The target is a lipoyl-binding domain-containing protein from Actinomycetota, possibly a single domain of it.

Target sequence: MAEAIIMPELGQTVSGGTITTWLVPVGGTIELGDPLLVVETDKTELEVESVAEGTVLRHCFPEGTEVESGTVIAYIGEDGEEVPTS

Its binding site combines a nonpolar patch (I6, P8, L32, G33, V48, V51 and G70) with the acidic residues E9, E31, D34, E47, E49 and E53, mostly in loops. The design is a helical minibinder of 73 residues.

Starting sequence: MSPREMLDMIIYAPYARLIVLLYMKAKRGGDSARHLRKARRLFRVRPQARPFLRAAADNLGVDYDELIRAARQ

Structure prediction before any mutation:
């Protein structure tokens, strides 16, 4: 089953951020705890680590999108695995 | 449970699980230093995951006290 990657909180009063860079493309492999994307806030830029390993199946939002904390932003699983539609 | 506590669990329980999984990989050998560095970094930079570590360790069969000792180094 594909694992959902969730946008974390990015600071004490910061409830989201802008996805600036997807570091691992759809179809690429990622290991546990490796950086998957870069997110920018008005204060800083930071890397978001993957909580899963395997193949990146989907980027839920393109680069440049502002996304709230708690939102699913990527799916990781086995190559060819079915990804939830929402 | 408050809405804030529920959000914290949704966001950070996966990070607690990640820390435990990295520790388990380090114990199995093969690039142990790399896996421990990742676990220690996450422990330090994601403090909101710490309240969920005991449950994650229990679920994965890992000794919590051993995990915490390793993560603090």
């Amino acid at each position: 089953m594909a694992e959902a990657i969730i946008m974390p909180e990015l600071g004490q009063t910061v409830s989201g951020g802008t996805i600036t860079t997807w570091l691992v493309p759809v179809g690429g492999t990622i290991e546990l705890g490796d950086p998957l994307l870069v997110v920018e806030t008005d204060k800083t830029e930071l890397e978001v680590e993957s909580v899963a390993e395997g193949t990146v199946l989907r980027h839920c939002f393109p680069e440049g999108t502002e996304v709230e904390s708690g939102t699913v932003i990527a799916y990781i699983g086995e190559d060819g695995e079915e990804v939830p539609t929402s | 449970m408050s809405p804030r506590e529920m959000l914290d669990m949704i966001i950070y329980a996966p990070y607690a699980r990640l820390i435990v999984l990295l520790y388990m990989k380090a114990k199995r050998g093969g690039d142990s230093a790399r896996h421990l560095r990742k676990a220690r970094r996450l422990f330090r930079v994601r403090p909101q995951a710490r309240p969920f570590l005991r449950a994650a360790a229990d679920n994965l069969g890992v000794d919590y006290d051993e995990l915490i000792r390793a993560a603090r180094q």

All structures and binding effects described here are predicted, not measured. Each trial is built on and compared with the reference, the best design so far, and its swaps are carried forward only where stated.

## Trial 1

R4F + I11V, both in helix 1, ranks worse than the starting reference. Binder R4 forms a salt bridge with target E9, whereas F4 finds no lasting partner. Binder I11 rests against target P8 and G70, while the shorter valine only grazes target E9. Either loss could matter.

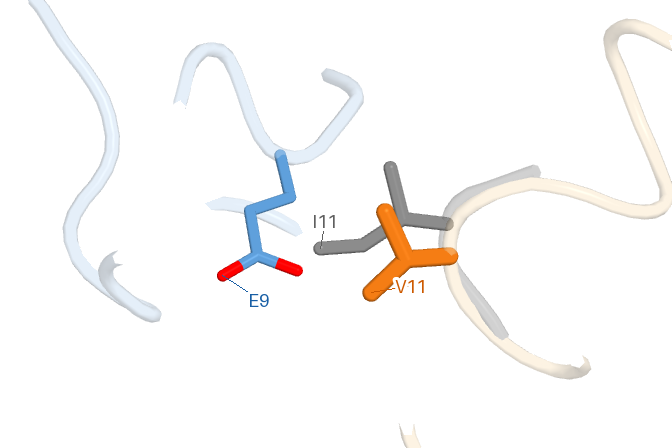
I11V near target E9, with the old binder laid onto the new pose, the old side chain gray, the new one orange and the target blue. Dashes in these pictures mark polar contacts in a single prediction; only those that persist from model to model count as bonds in the text.

## Trial 2

R34E + R46I is expected to be a weaker binder. In helix 2, position 34 loses its salt bridges to target E31 and D34, which probably repel glutamate. Binder loop position 46 loses its salt bridge to target E49 and its hydrogen bond to the E47 backbone, neither of which an isoleucine side chain can make.

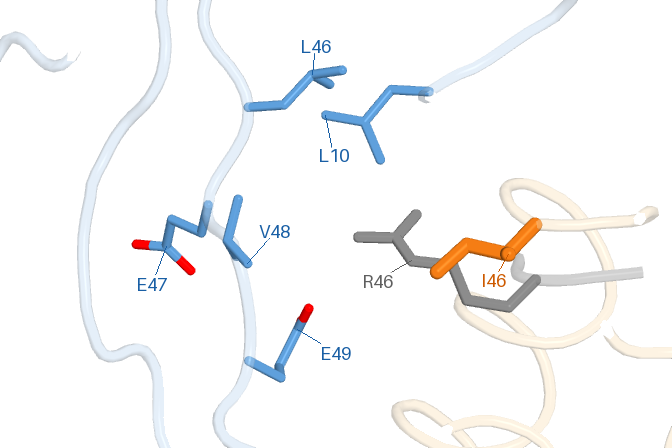
R46I beside target E47, V48 and E49.

## Trial 3

L18K + K38L ranks far worse, and its placement on the target is uncertain. In the reference, binder L18 contacts target L32, G33 and V51, while binder K38 pairs with target E31 and D34. The swaps plausibly put charge against a nonpolar surface while removing it from an acidic one.

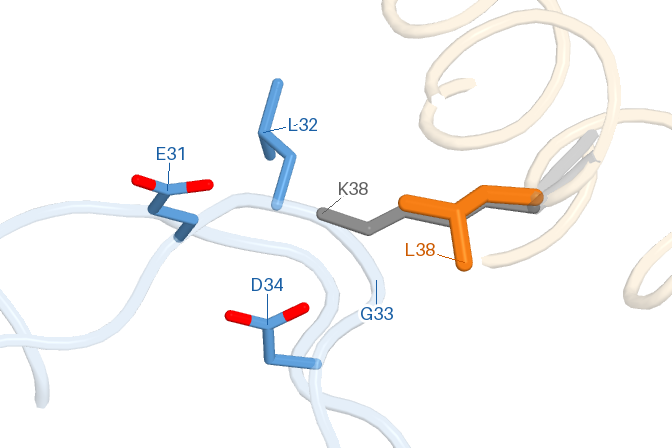
K38L near target E31, L32, G33 and D34, with the variant laid onto the earlier pose.

## Trial 4

I10V + Y12L, in helix 1, underperforms in silico. Position 10 only brushes target I6 with either side chain. Leucine cannot reproduce the hydrogen bond from binder Y12 to the backbone of target E9, and the salt bridge from binder R4 also disappears, suggesting that the cost arises around E9.

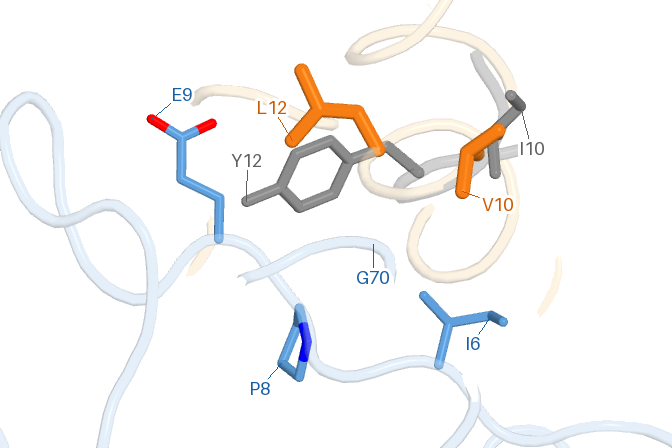
Y12L and I10V with target I6, P8, E9 and G70.

## Trial 5

I11D + Y15L is expected to be a much weaker binder, with no reliable binding arrangement. In the reference, these helix 1 residues cover target P8, G70 and V51. Aspartate probably suits that nonpolar surface poorly, and leucine may cover less of it than tyrosine.

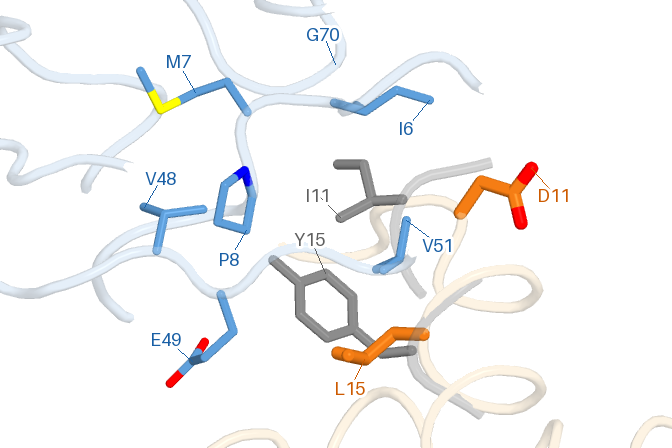
I11D and Y15L near target P8, V51 and G70, with the variant laid onto the earlier pose.

## Trial 6

I11Y + Y15V ranks far worse. The complex is too uncertain to show what replaces the contacts with target P8, G70 and V51. Tyrosine may crowd binder position 11, while valine may leave a gap at 15.

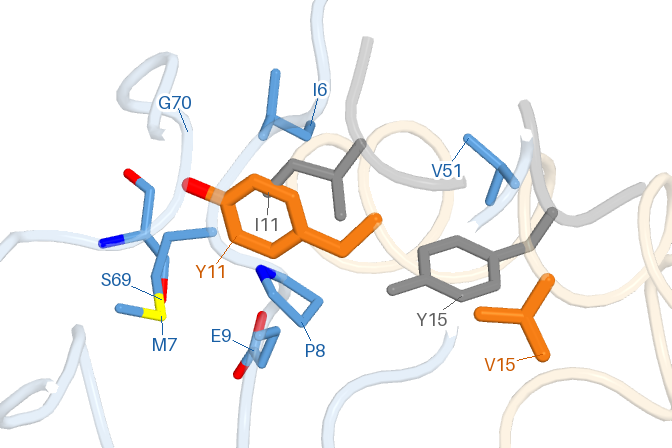
I11Y and Y15V with target P8, V51 and G70.

## Trial 7

With L22F + R41D, the design underperforms in silico. Binder position 22 shifts from target L32 to G33, and binder L21 also leaves L32. In helix 2, aspartate removes the salt bridge between R41 and target E49. A new hydrogen bond from binder Q48 to target E9 apparently does not compensate.

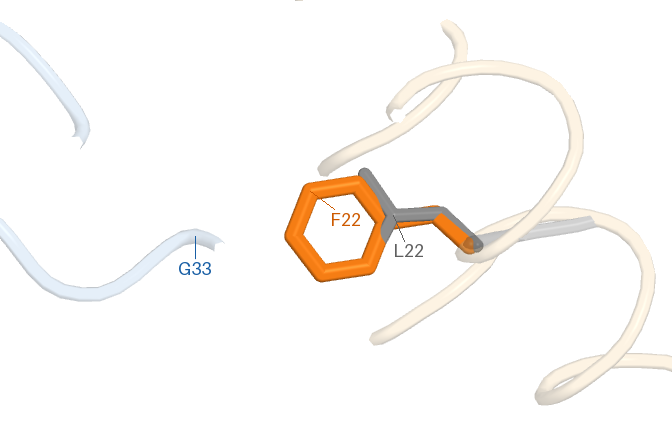
L22F beside target G33, with the old binder laid onto the new pose.

## Trial 8

I11V + K25H ranks far worse and cannot be placed reliably. Binder K25, in helix 1, normally lies against target L32 and pairs with E53, a salt bridge that mostly neutral histidine is unlikely to keep. Since I11V allows a defined complex in trial 1, K25H or the combination probably contributes.

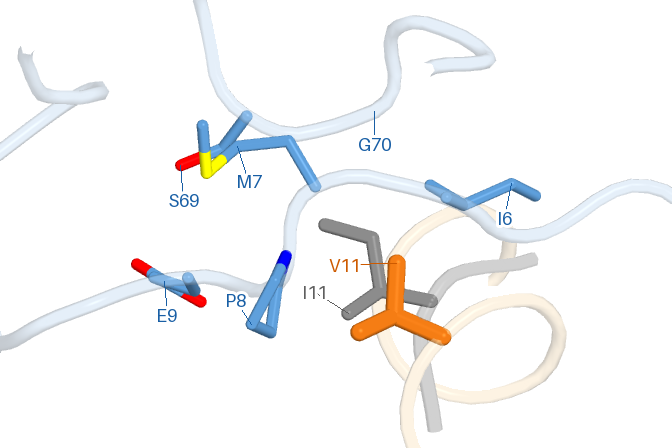
I11V with target P8, E9 and G70.

## Trial 9

Y15E + K38R underperforms heavily in silico, leaving the new contacts unknown. Glutamate replaces a ring that covers target P8 and V51, and adds negative charge near an acidic site. That seems more disruptive than arginine, which preserves the positive charge facing target E31 and D34.

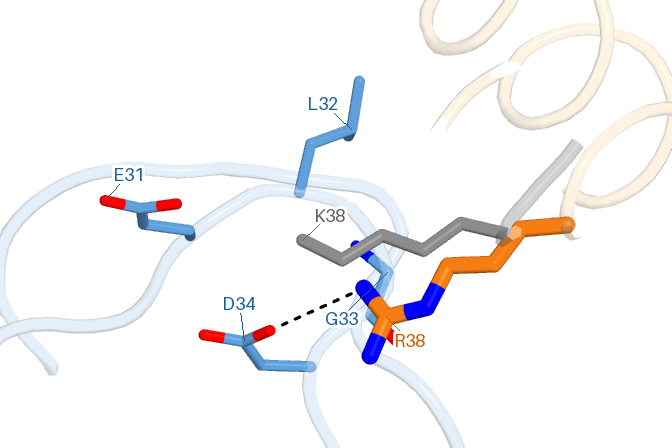
K38R with target E31, L32, G33 and D34.

## Trial 10

K25R + K38R is expected to be a weaker binder. Binder R25 keeps lysine's contacts with target L32 and E53. Binder R38 still pairs with target D34 but loses the E31 salt bridge and the hydrogen bond to the L32 backbone. Position 38 therefore seems to depend on shape as well as charge.

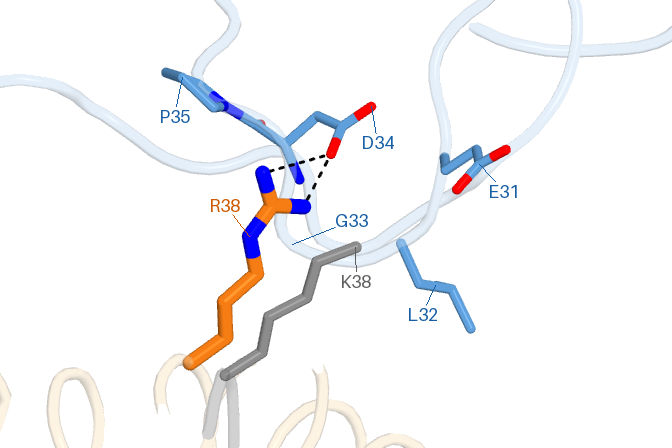
K38R beside the target stretch from E31 to P35.

## Trial 11

I11Q + R46Y ranks worse. Polar glutamine gives up isoleucine's close fit against target P8 and G70. Tyrosine only skims the surface, without arginine's links to target E49 and the E47 backbone. Both positions stay near the target but appear to grip it less well.

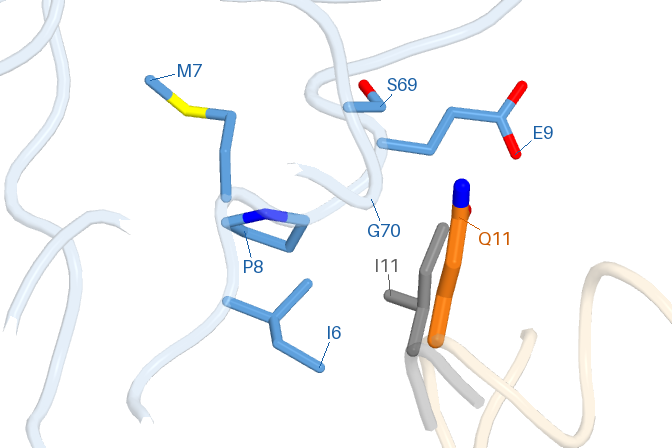
I11Q with target P8, E9, S69 and G70.

## Trial 12

R4S + L22F underperforms in silico. Serine loses the salt bridge to target E9. As in trial 7, binder F22 meets target G33 instead of L32, binder L21 leaves target L32, and binder R34 parts from target E31. The repetition suggests that the bulky ring disturbs this end of the interface.

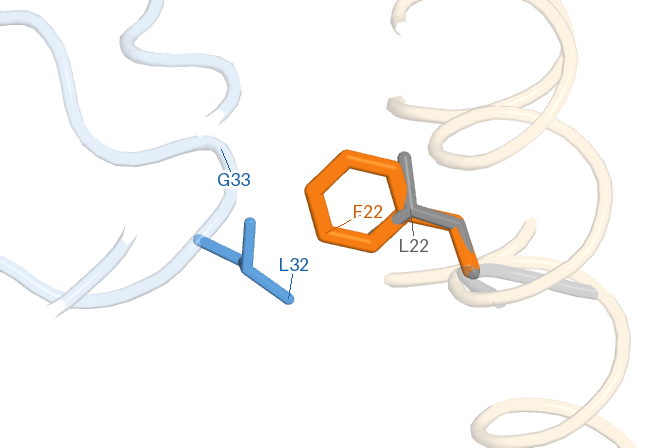
L22F near target L32 and G33, with the old binder laid onto the new pose.

## Trial 13

D8R + K25R ranks better, and both swaps enter the new reference. In helix 1, D8 holds a negative charge close to target E9, whereas R8 lies against E9 and takes over the salt bridge from binder R4. Binder R25 retains the contacts with target L32 and E53. Turning repulsion into attraction is the likelier explanation, although neither swap is tested alone.

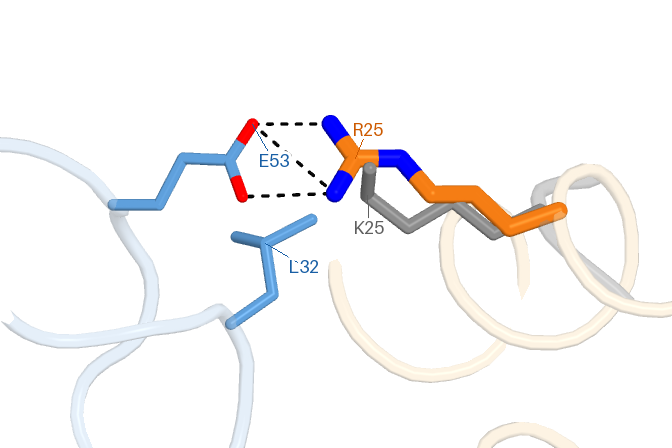
K25R with target L32 and E53.

## Trial 14

P14A + V45L is expected to be a much weaker binder than the updated reference. Alanine loses proline's contact with target V51, and position 45, in helix 2, loses a marginal one with target E49. Binder I11 also leaves target G70, binder Y15 leaves target V51, and binder Y12 loses its hydrogen bond to the target backbone. Helix 1 may sit differently.

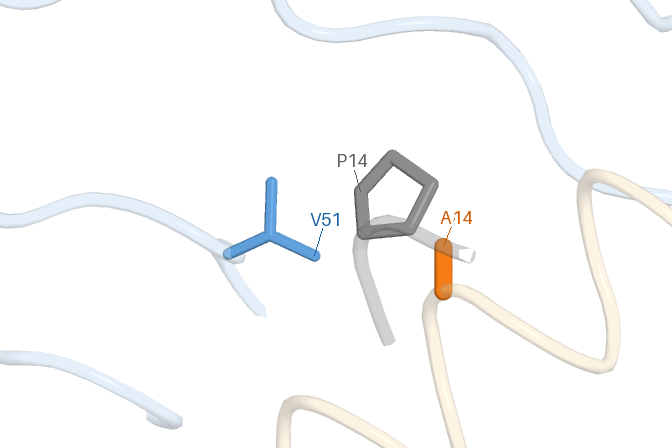
P14A beside target V51.

## Trial 15

P14A + G61N ranks worse. Binder loop position 61 has no persistent target contact before or after. Position 14 again loses target V51, with the same losses at binder I11, Y12 and Y15, suggesting that proline helps seat the helix. The contacts do not clearly explain why the penalty is smaller than in trial 14.

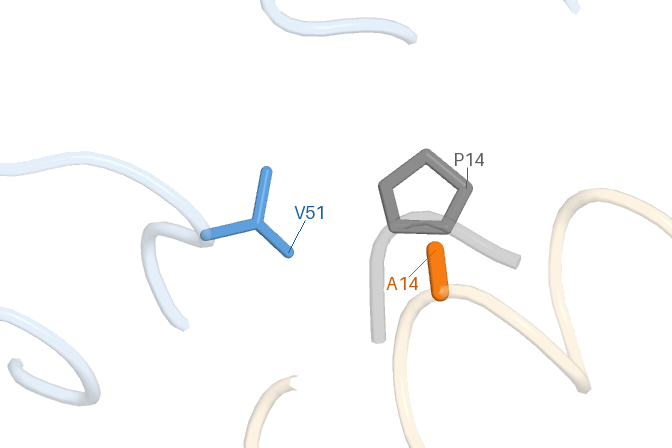
P14A with target V51.

## Trial 16

P3V + L18A outperforms the reference by a wide margin in silico, and both swaps are kept. Position 3 makes no stable target contact in either form. Binder A18 still meets target L32 and V51, though no longer G33. Binder Y12 gains a hydrogen bond to target E9, and binder Y15 and K38 regain target P8 and G33, respectively, while binder R8 and R25 lose some packing. The smaller side chain may let helix 1 settle more closely, but a contribution from P3V cannot be excluded.

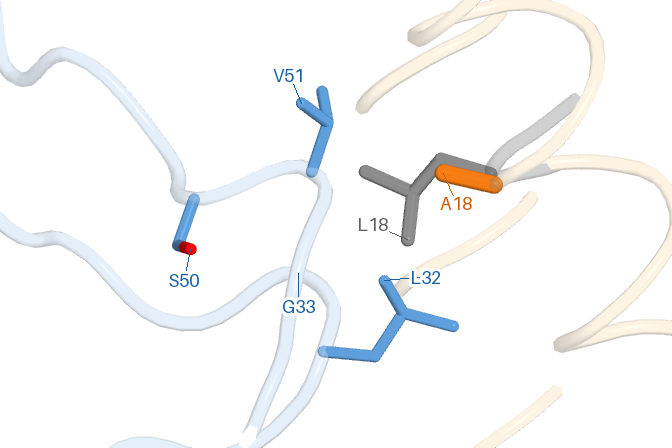
L18A with target L32, G33, S50 and V51.

## Trial 17

R8N + R46G ranks far worse than this new reference. Asparagine loses the salt bridge to target E9, and binder Y12 loses part of its hold there. Glycine removes arginine's contacts with target P8, E47 and E49. Binder R4 pairs with target E9 again, apparently without making up the difference.

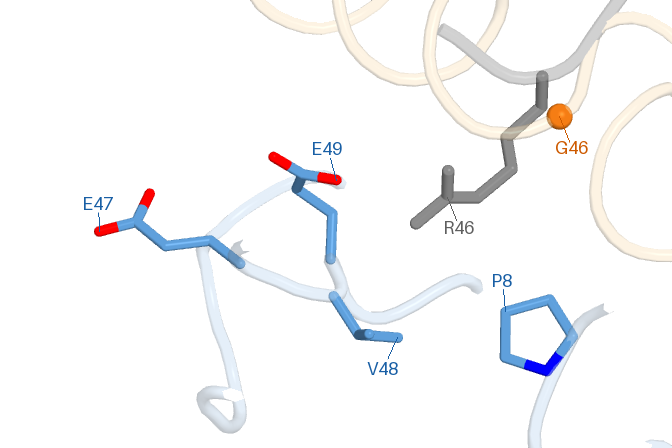
R46G with target P8, E47, V48 and E49.

## Trial 18

Y15K + A18L is expected to be a far weaker binder, with no dependable placement. Lysine puts charge where tyrosine covers target P8 and V51, and leucine restores bulk beside target L32 and V51. Earlier references form defined complexes with L18, so Y15K is the likelier cause of the uncertainty.

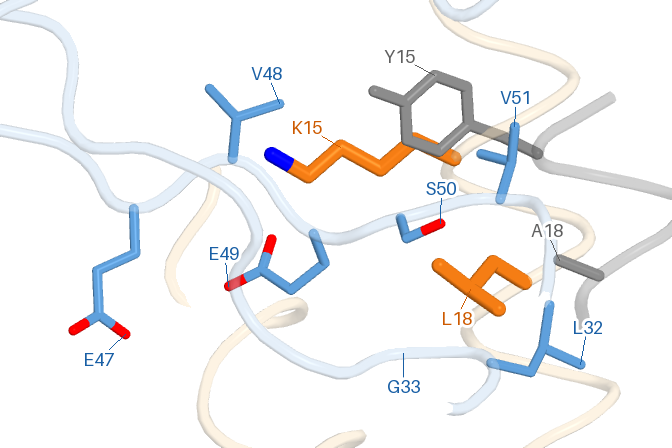
Y15K and A18L with target L32, G33, E49 and V51.

## Final design

The best design comes from trial 16 and carries P3V + D8R + L18A + K25R. It ranks far better than the start, and its interface is predicted with confidence.

Final sequence: MSVREMLRMIIYAPYARAIVLLYMRAKRGGDSARHLRKARRLFRVRPQARPFLRAAADNLGVDYDELIRAARQ

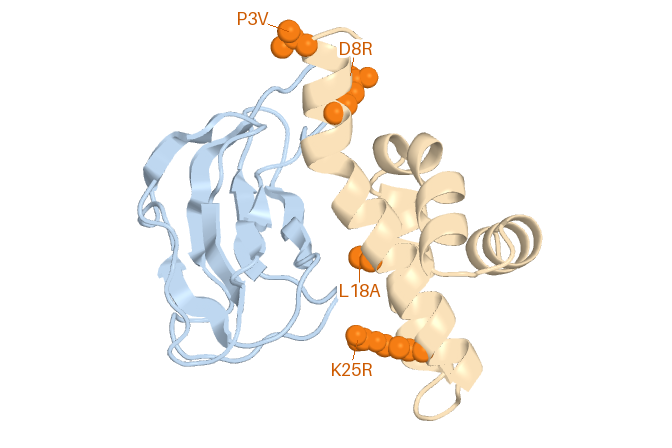
The final complex, with the target pale blue, the binder pale orange and side chains that differ from the start as orange spheres.

## What the target favors

The predictions favor a closely fitted, largely nonpolar face on helix 1. Binder I11 and Y15 cover target P8, binder P14, Y15 and a small A18 meet target V51, and binder A18, L21 and L22 meet target L32. Binder Y12 adds hydrogen bonding to target E9.

Around this face, they favor positive side chains opposite the target's acids: binder R8 with E9, R25 with E53, R34 with E31, K38 with E31 and D34, and R41 and R46 with E49. Binder K38 and R46 also hydrogen-bond to the target backbone, which may make them hard to replace.

Designs rank worse when they put charge into the nonpolar face, replace binder I11, Y12, P14 or Y15, add bulk at 18 or 22, or strip or reverse the surrounding positive charges. Because every trial pairs swaps, these preferences at individual positions remain inferences.